# Designing a minibinder against a fungal CENP-V/GFA domain protein

Phe89 is the residue to notice first on this target. It is a bulky aromatic in the loop Pro87-Ala88-Phe89-Glu90-Cys91, with the acidic Glu90 right beside it. Around it lie Val20, Gln21, Leu42 and Met92 on strands, Phe136 and Ser137 near the C-terminus, and a second patch formed by Gln16, Pro44, Ser45, Ala46 and Leu47. The site is therefore mostly greasy, with a few polar and charged points. The target is a CENP-V/GFA domain-containing protein from Aspergillaceae.

Target sequence: MHTGSCLCQAVRYEYQGEPVQKSICHCLTCRKLCSGASTNILIPSALFNLTSGKVKHYTVTHESGMHLTASFCEHCGVLLYKTADDPAFECMVVLQVGTLDEPDTFDRAAPDTEQYIGYRAKWRPPLEYAAQKEGFS

The binder is a 92-residue helical minibinder. Helix 1 covers the Ala46-Leu47 patch, while helix 3 runs from Phe136 and Phe89 past Val20 to Pro44.

Starting binder sequence: YRELFREFRQLYRAIPANPDNPEDTEEDIERLQRLAARLEELIEELEEEVEEEEEEEGEETEAERFRIRLRRRVLQSMLEVIEQLIRAKRQQ

The predicted pose of the binder on its target:
């Protein structure tokens, strides 16, 4: 069992199991949502649960055409997770790894994939151990 | 697939709240085992679907392979959790 929370602690969550995927996404949507790129783990939504508080939602049309919903704390503004209506992401939540509570969980979230690498900033070298993808796949 | 997620979610949330009744423990194990069997069946179906997609090439095929592989990983993660729950219940 792993837990996460926003900066002000009003929103808390838990999940079980290992991440289905660990990624950095350089897409333009994540550039804005996360100030440069997002660092994500994918968790089955059935294994994910909000345990305290409520999130606010903001839905945008992603450059892939899917509808991406950002879920964030209305008090402190921290983005906790994203969901999408693309069949590939059905029944999953995309957790922002910086919201994880455990001290070394962020270090263990080393991405296995970098996505939308065409938008990666030139001052940001690729992770040599991660698969490099032009899109999500 | 969505029906399976709904059933899993109901069972997953109920198990921690029902810790020490022996009759409920055996029933919970049986429900978990049936769900595991359904997950294994879906995983097999997805593996067959991957084999069919390998006969085709192109961008649509790559996107479909990604979708199927991701869904398979999701089901495998859920199955692993069910197996952990069964083990925990048997230790009670």
């Amino acid at each position: 069992m792993h837990t996460g929370s926003c900066l002000c602690q009003a929103v808390r969550y838990e999940y079980q199991g290992e991440p289905v995927q660990k990624s950095i996404c350089h897409c333009l949507t994540c550039r804005k949502l996360c100030s440069g790129a997002s660092t994500n783990i994918l968790i089955p939504s059935a294994l994910f649960n909000l345990t305290s508080g409520k999130v606010k939602h903001y839905t945008v049309t992603h450059e892939s055409g899917m509808h991406l919903t950002a879920s964030f704390c209305e008090h402190c503004g921290v983005l906790l997770y994203k969901t999408a209506d693309d069949p590939a992401f059905e029944c999953m939540v995309v957790l922002q790894v910086g919201t994880l509570d455990e001290p070394d969980t962020f270090d263990r979230a080393a991405p296995d994939t970098e996505q939308y690498i065409g938008y990666r900033a030139k001052w940001r070298p690729p992770l040599e151990y991660a698969a490099q993808k032009e899109g999500f796949s | 697939y969505r029906e399976l997620f709904r059933e899993f979610r109901q069972l997953y949330r109920a198990i921690p709240a029902n810790p020490d009744n022996p009759e409920d423990t055996e029933e919970d194990i049986e429900r978990l085992q049936r769900l595991a069997a359904r997950l294994e069946e879906l995983i097999e179906e997805l593996e067959e679907e991957v084999e069919e997609e390998e006969e085709e090439e192109g961008e649509e095929t790559e996107a479909e392979r990604f979708r199927i592989r991701l869904r398979r990983r999701v089901l495998q993660s859920m199955l692993e959790v069910i197996e952990q729950l069964i083990r925990a219940k048997r230790q009670q």

Everything below, structures and binding effects alike, was calculated; nothing was measured at the bench. Each round changes the best design so far and is compared with it.

1. The first swap is L70M, in the middle of the binder's helix 3. Leu70 sits in a greasy pocket of the target, against Val20, Leu42, Phe89 and Met92. With methionine there, the binder is predicted to outperform the starting design, and it becomes the best design so far. Met70 touches Val20, Gln21 and Met92, and the binder's Ser77 gains a side-chain hydrogen bond to the backbone of the target's Glu18. A longer, more flexible side chain that is still nonpolar probably suits this pocket.

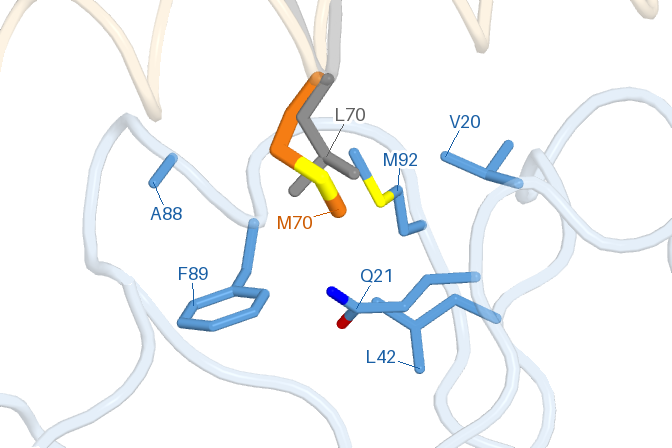
Close-up of L70M, with the old side chain in gray, the new one in orange and the target's Val20, Gln21, Leu42, Ala88, Phe89 and Met92 in blue. Each close-up shows one of several predicted models, with close polar atoms joined by dashes; the text goes by what most predictions agree on, which may be fewer bonds.

2. The next swap is S77L, further along helix 3. Ser77 is small and polar, and its side chain hydrogen-bonds to the backbone of the target's Glu18. Predicted affinity is lower with leucine, so Ser77 stays. Leu77 does lie against Glu18, Val20 and Pro44, which is more surface than serine covered, but leucine's side chain cannot hydrogen-bond. Losing that bond is a likely reason for the drop.

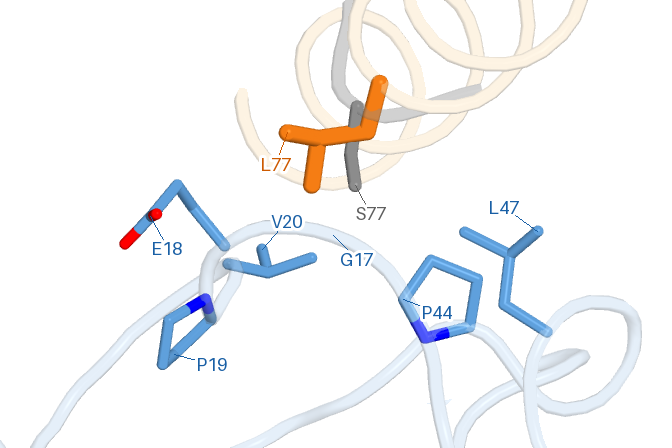
Close-up of S77L with the target's Gly17, Glu18, Pro19, Val20, Pro44 and Leu47.

3. Three swaps on helix 3 come together: E62A + R71L + R73I. Glu62 only grazes the target's Ser137. Arg71 forms a salt bridge with the target's Glu90, and Arg73 lies along Val20 and hydrogen-bonds to its backbone. With all three changed, contact with the target is expected to weaken greatly, and the best design so far is kept. The model no longer settles on a reliable placement, so there are no new contacts to interpret. Removing two positive charges, one of them paired with Glu90, may well contribute, but the three effects cannot be separated.

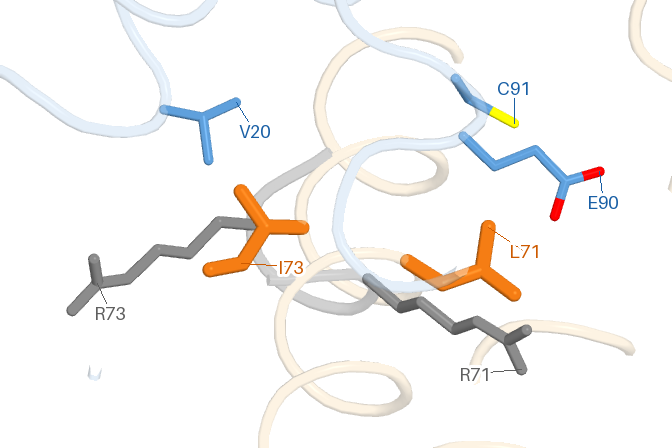
Close-up of R71L and R73I with the target's Val20, Glu90 and Cys91.

4. This round pairs R9Q on helix 1 with F66E on helix 3. Arg9 touches Ala46 and hydrogen-bonds to the backbone of Ser45. Phe66 sits among the target's Ala88, Phe89, Phe136 and Ser137. The binder carrying both swaps ends up binding worse, according to the prediction, and is set aside. Gln9 still touches Ala46 but loses the hydrogen bond, while Glu66 keeps only Ser137. A charged side chain is a poor match for two aromatic rings, though the pair does not show how much each swap costs.

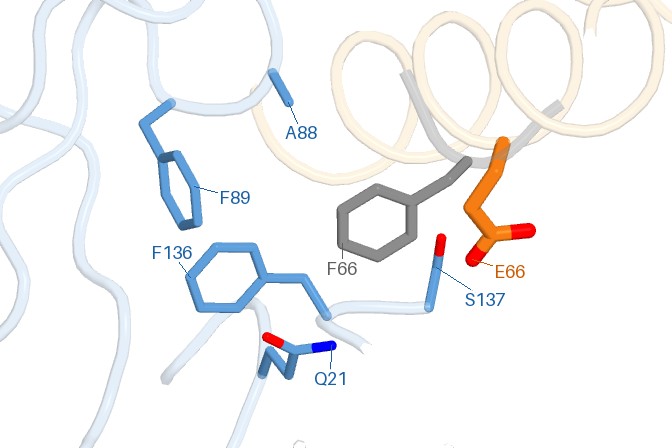
Close-up of F66E with the target's Gln21, Ala88, Phe89, Phe136 and Ser137.

5. Position 66 is now changed alone, with F66N. The phenylalanine being replaced has the same four neighbors, Ala88, Phe89, Phe136 and Ser137. This variant is predicted to fall far short of the best design so far, which stands. Asn66 touches only Ser137. Because this is a single swap, the loss belongs to position 66, and the likely reason is that a small polar side chain cannot replace an aromatic one between the target's Phe89 and Phe136.

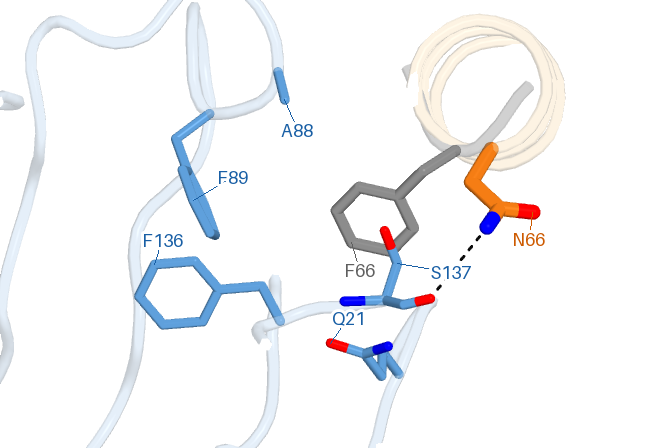
Close-up of F66N with the target's Gln21, Ala88, Phe89, Phe136 and Ser137.

6. Two swaps follow, F5Q on helix 1 and E62V at the start of helix 3. Phe5 lies against the target's Ser45, Ala46 and Cys91, while Glu62 grazes Ser137. Predicted affinity is higher for the pair, and both swaps are carried forward. Yet Gln5 touches only Cys91, and Val62 grazes Ser137 just as glutamate did. The contacts do not explain the gain, nor do they show which swap provides it.

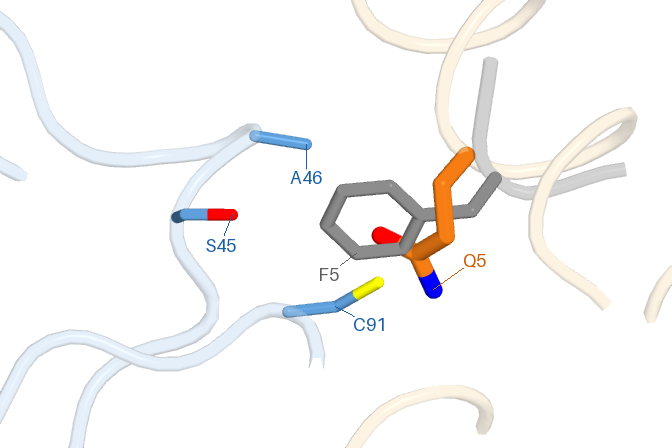
Close-up of F5Q with the target's Ser45, Ala46 and Cys91.

7. Three swaps come next: R9E + R67V + S77T. Arg9 now makes only glancing contact around Ala46, Arg67 lies on the target's Pro87 and Ala88, and Ser77 holds its hydrogen bond to the backbone of Glu18. With all three in place, contact with the target should strengthen, and this becomes the best design so far. Thr77 keeps the hydrogen bond and adds contact with Gly17 and Pro44. Val67 still covers Pro87 and Ala88, and Glu9 rests on Ala46. The binder's Arg13 also gains hydrogen bonds to the backbone of Ala46 and Phe48, and Met70 reaches Ala88. Threonine's extra methyl, added without losing the hydroxyl, is a plausible contributor, but the credit is shared.

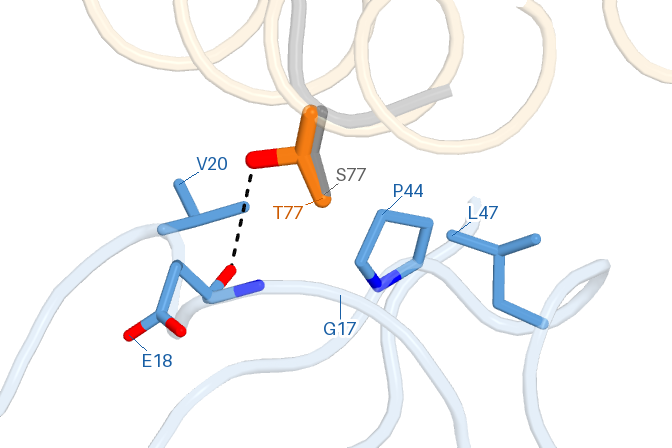
Close-up of S77T with the target's Gly17, Glu18, Val20, Pro44 and Leu47.

8. The swap here is A63Y, near the start of helix 3. Ala63 has no steady contact with the target. With tyrosine, the binder is predicted to bind about as well as before, so the best design so far is unchanged. Tyr63 does make a new contact, packing against the target's Asp86 and hydrogen-bonding to it. Why this brings no predicted benefit is not clear from the contacts.

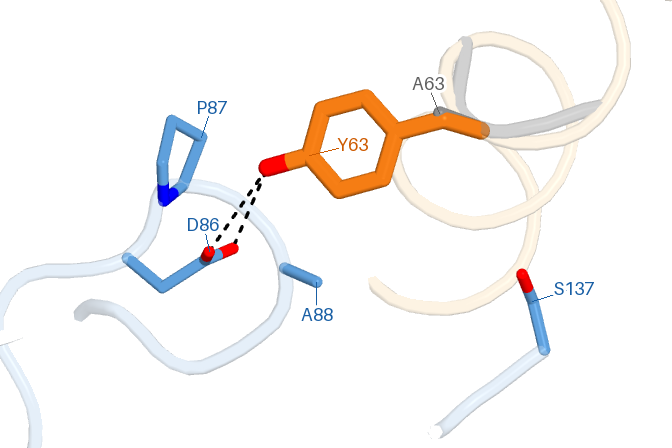
Close-up of A63Y with the target's Asp86, Pro87, Ala88 and Ser137.

9. A63Y returns, joined by Y1F and Y12H. Tyr1, in the loop before helix 1, touches the target's Cys91, and Tyr12 on helix 1 lies against Leu47. The triple variant is predicted to underperform the best design so far and is dropped. Phe1 touches Glu90 and Cys91, Tyr63 again meets Asp86, and His12 leaves Leu47 to hydrogen-bond with Gln16. Arg13 loses its hydrogen bonds to the backbone of Ala46 and Phe48, and Thr77 loses its own to Glu18. Those losses fit the result, but they cannot be assigned to one swap.

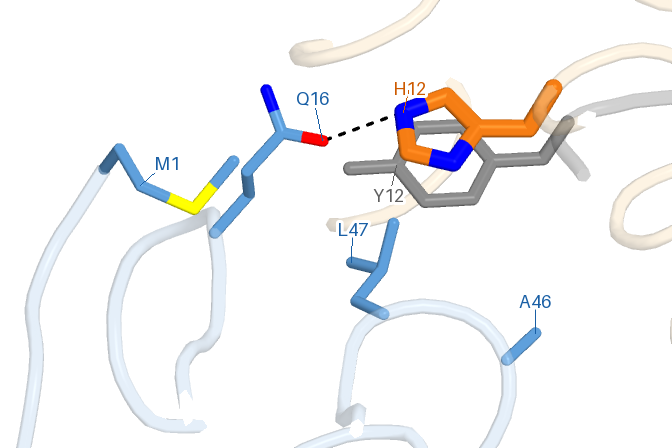
Close-up of Y12H with the target's Met1, Gln16, Ala46 and Leu47.

10. The same combination is tried without the change at position 1: Y12H + A63Y. Tyr12 starts against Leu47, and Ala63 touches nothing steadily. Predicted affinity is again lower, and the best design so far stays. His12 hydrogen-bonds to Gln16, Tyr63 to Asp86, and Arg13 again loses its two backbone hydrogen bonds. Since A63Y alone was neutral, Y12H is the likely source of the loss, perhaps because the more polar histidine gives up the greasy contact with Leu47.

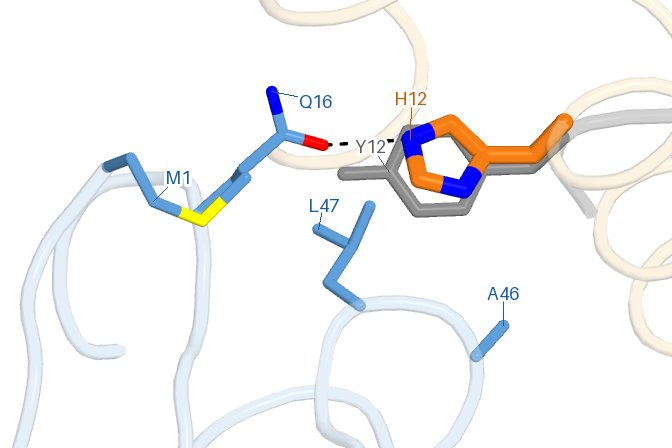
Close-up of Y12H, here combined with A63Y, with the target's Met1, Gln16, Ala46 and Leu47.

11. This round makes two positions polar, with Y12S + M70Q. Tyr12 covers Leu47, and Met70 touches Val20, Gln21, Ala88, Phe89 and Met92. Contact with the target is predicted to weaken severely, and neither swap is kept. Ser12 has no steady contact, and Gln70 holds on to Met92 alone. Placing a polar amide in a largely nonpolar pocket is a likely part of the problem, though the loss of Tyr12 is mixed in.

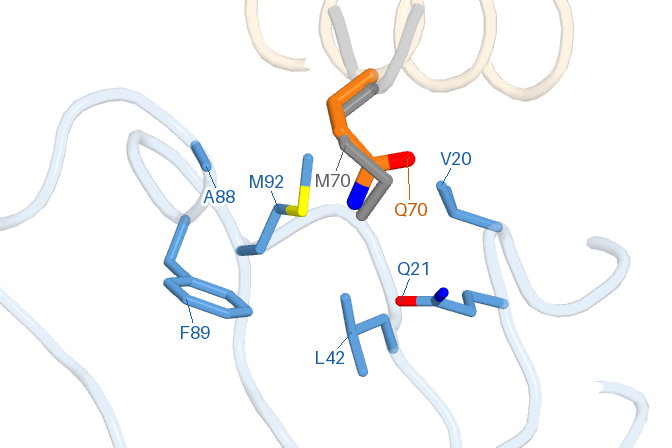
Close-up of M70Q with the target's Val20, Gln21, Leu42, Ala88, Phe89 and Met92.

12. A single swap, F8V, tests helix 1. Phe8 lies on the target's Ala46 and Leu47. With valine the binder ends up worse in the prediction, and Phe8 stays. Val8 makes no steady contact, while Tyr12 picks up Gln16 and Arg13 packs against Asn49. Those gains evidently do not compensate; valine is probably too small to fill phenylalanine's place.

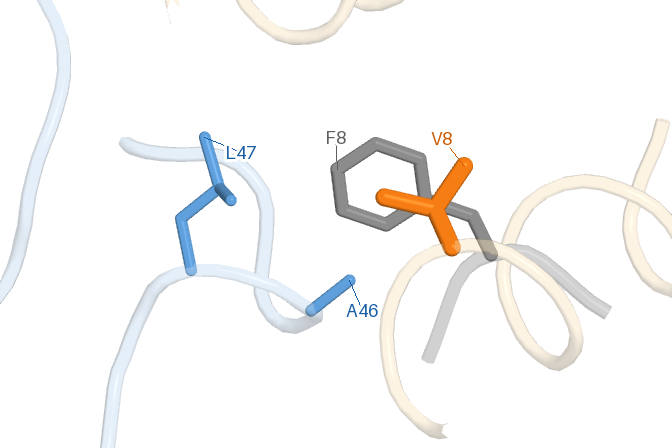
Close-up of F8V with the target's Ala46 and Leu47.

13. Three swaps come together: Y12H + F66H + A88I. This Ala88 is the binder's own, near the end of helix 3, and it has no steady contact with the target. Tyr12 covers Leu47, and Phe66 fills its aromatic pocket. The combination is predicted to fall far below the best design so far, which remains. His66 keeps only Ser137, His12 moves to Gln16, and Ile88 still touches nothing steadily. Histidine is aromatic but smaller and more polar than phenylalanine, which may be why it does not hold the pocket.

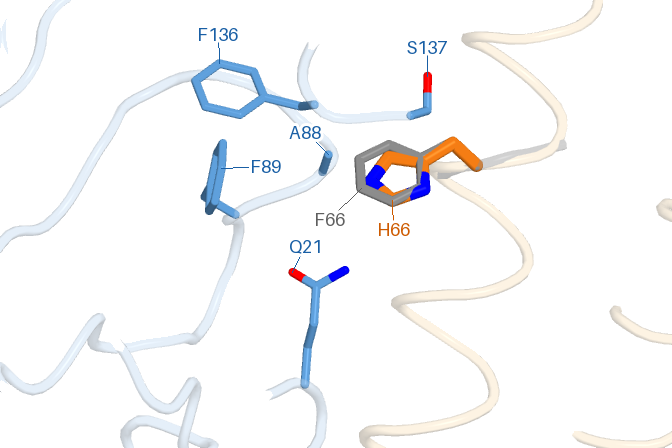
Close-up of F66H with the target's Gln21, Ala88, Phe89, Phe136 and Ser137.

14. Y12H appears once more, now with E41A and E55A on helix 2. Neither glutamate has steady contact with the target, and Tyr12 again starts on Leu47. Predicted affinity is lower, and the best design so far holds. His12 hydrogen-bonds to Gln16, Glu9 loses Ala46, and Arg13 loses its backbone hydrogen bonds to Ala46 and Phe48. The lost contacts all lie around helix 1, which points towards Y12H without proving it.

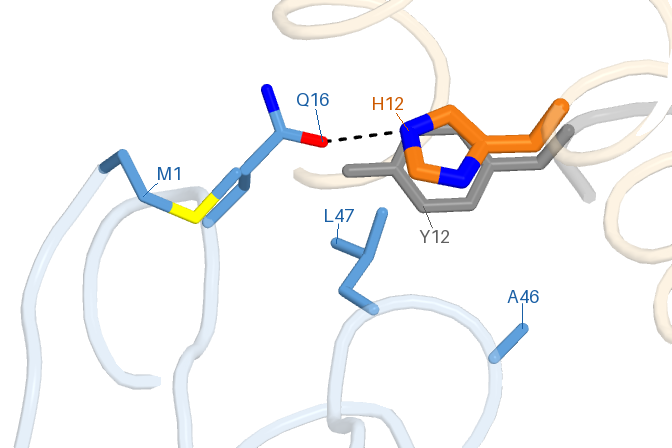
Close-up of Y12H, here combined with E41A and E55A, with the target's Met1, Gln16, Ala46 and Leu47.

15. Three milder swaps are combined: F8L + F66Y + V67A. Phe8 covers Ala46 and Leu47, Phe66 its four neighbors, and Val67 the target's Pro87 and Ala88. Contact is nevertheless expected to weaken greatly, and all three are discarded. Leu8 has no steady contact. Tyr66 gains a hydrogen bond to Gln21 and keeps Ala88, Phe136 and Ser137 but loses Phe89, while Ala67 still touches Pro87 and Ala88. The loss of greasy contact at positions 8 and 66 may account for much of this, though the shares are unknown.

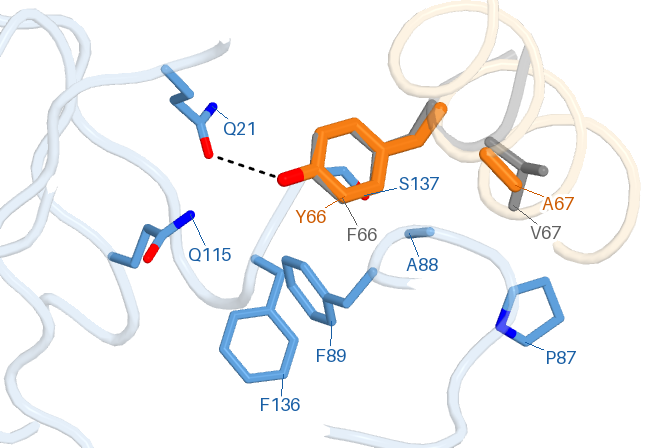
Close-up of F66Y and V67A with the target's Gln21, Pro87, Ala88, Phe89, Gln115, Phe136 and Ser137.

16. The swap is M78R, on helix 3. Met78 lies against the target's Pro44. With arginine the binder is predicted to bind far worse, and methionine stays. The binder now sits differently on the target, and Arg78 merely grazes Pro87 and Glu90. A long, charged side chain seems incompatible with the nonpolar spot beside Pro44.

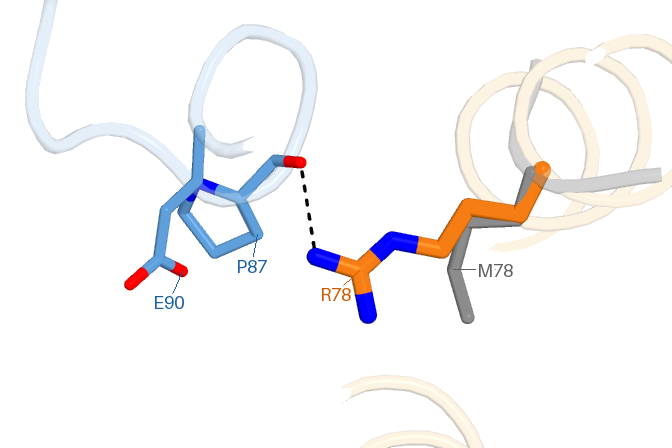
Close-up of M78R with the target's Pro87 and Glu90, the old binder laid onto the new pose.

The overall best is the design from round 7, which carries L70M, F5Q, E62V, R9E, R67V and S77T. It is predicted to bind far better than the starting design.

Final binder sequence: YRELQREFEQLYRAIPANPDNPEDTEEDIERLQRLAARLEELIEELEEEVEEEEEEEGEETVAERFVIRMRRRVLQTMLEVIEQLIRAKRQQ

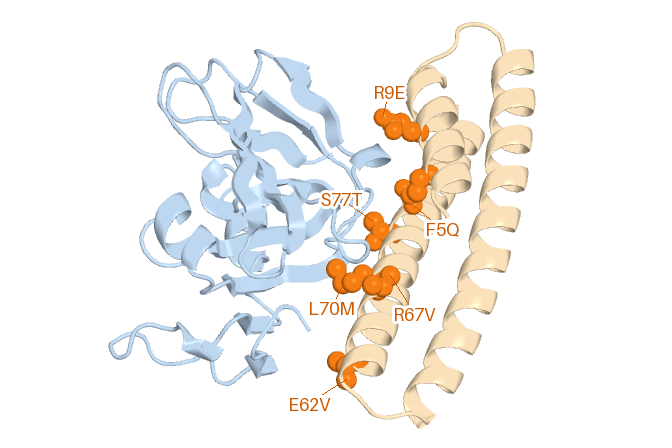
The whole final complex, with the target in pale blue, the binder in pale orange and the side chains that differ from the start as orange spheres.

What does this target want from a binder? The predictions favor a greasy helix 3 with polar groups at chosen points. Position 66 should be phenylalanine, set among the target's Ala88, Phe89 and Phe136: asparagine fails alone, and glutamate, histidine and tyrosine all sit in losing combinations. Position 70 favors methionine over leucine, and glutamine looks unsuitable, though it was tried only alongside Y12S. Position 78 should stay nonpolar beside Pro44, and arginine is the change to avoid. Position 77 needs a small side chain that can hydrogen-bond to the backbone of Glu18; serine is preferred to leucine, and threonine belongs to the best design, although its own share is unproven. Arg71, which pairs with Glu90, and Arg73 are sensible to keep, with the caution that they were only removed together.

On helix 1, the predictions favor phenylalanine at position 8, where valine is too small and leucine appears only in a losing set. They also favor tyrosine at position 12, covering Leu47; histidine loses in every combination tried. Positions 5 and 9 tolerate polar or acidic side chains, at least with the partners tested, and position 63 accepts tyrosine without predicted gain. The broader lesson is that a new contact does not guarantee better predicted binding, particularly when it costs a greasy contact or an established hydrogen bond.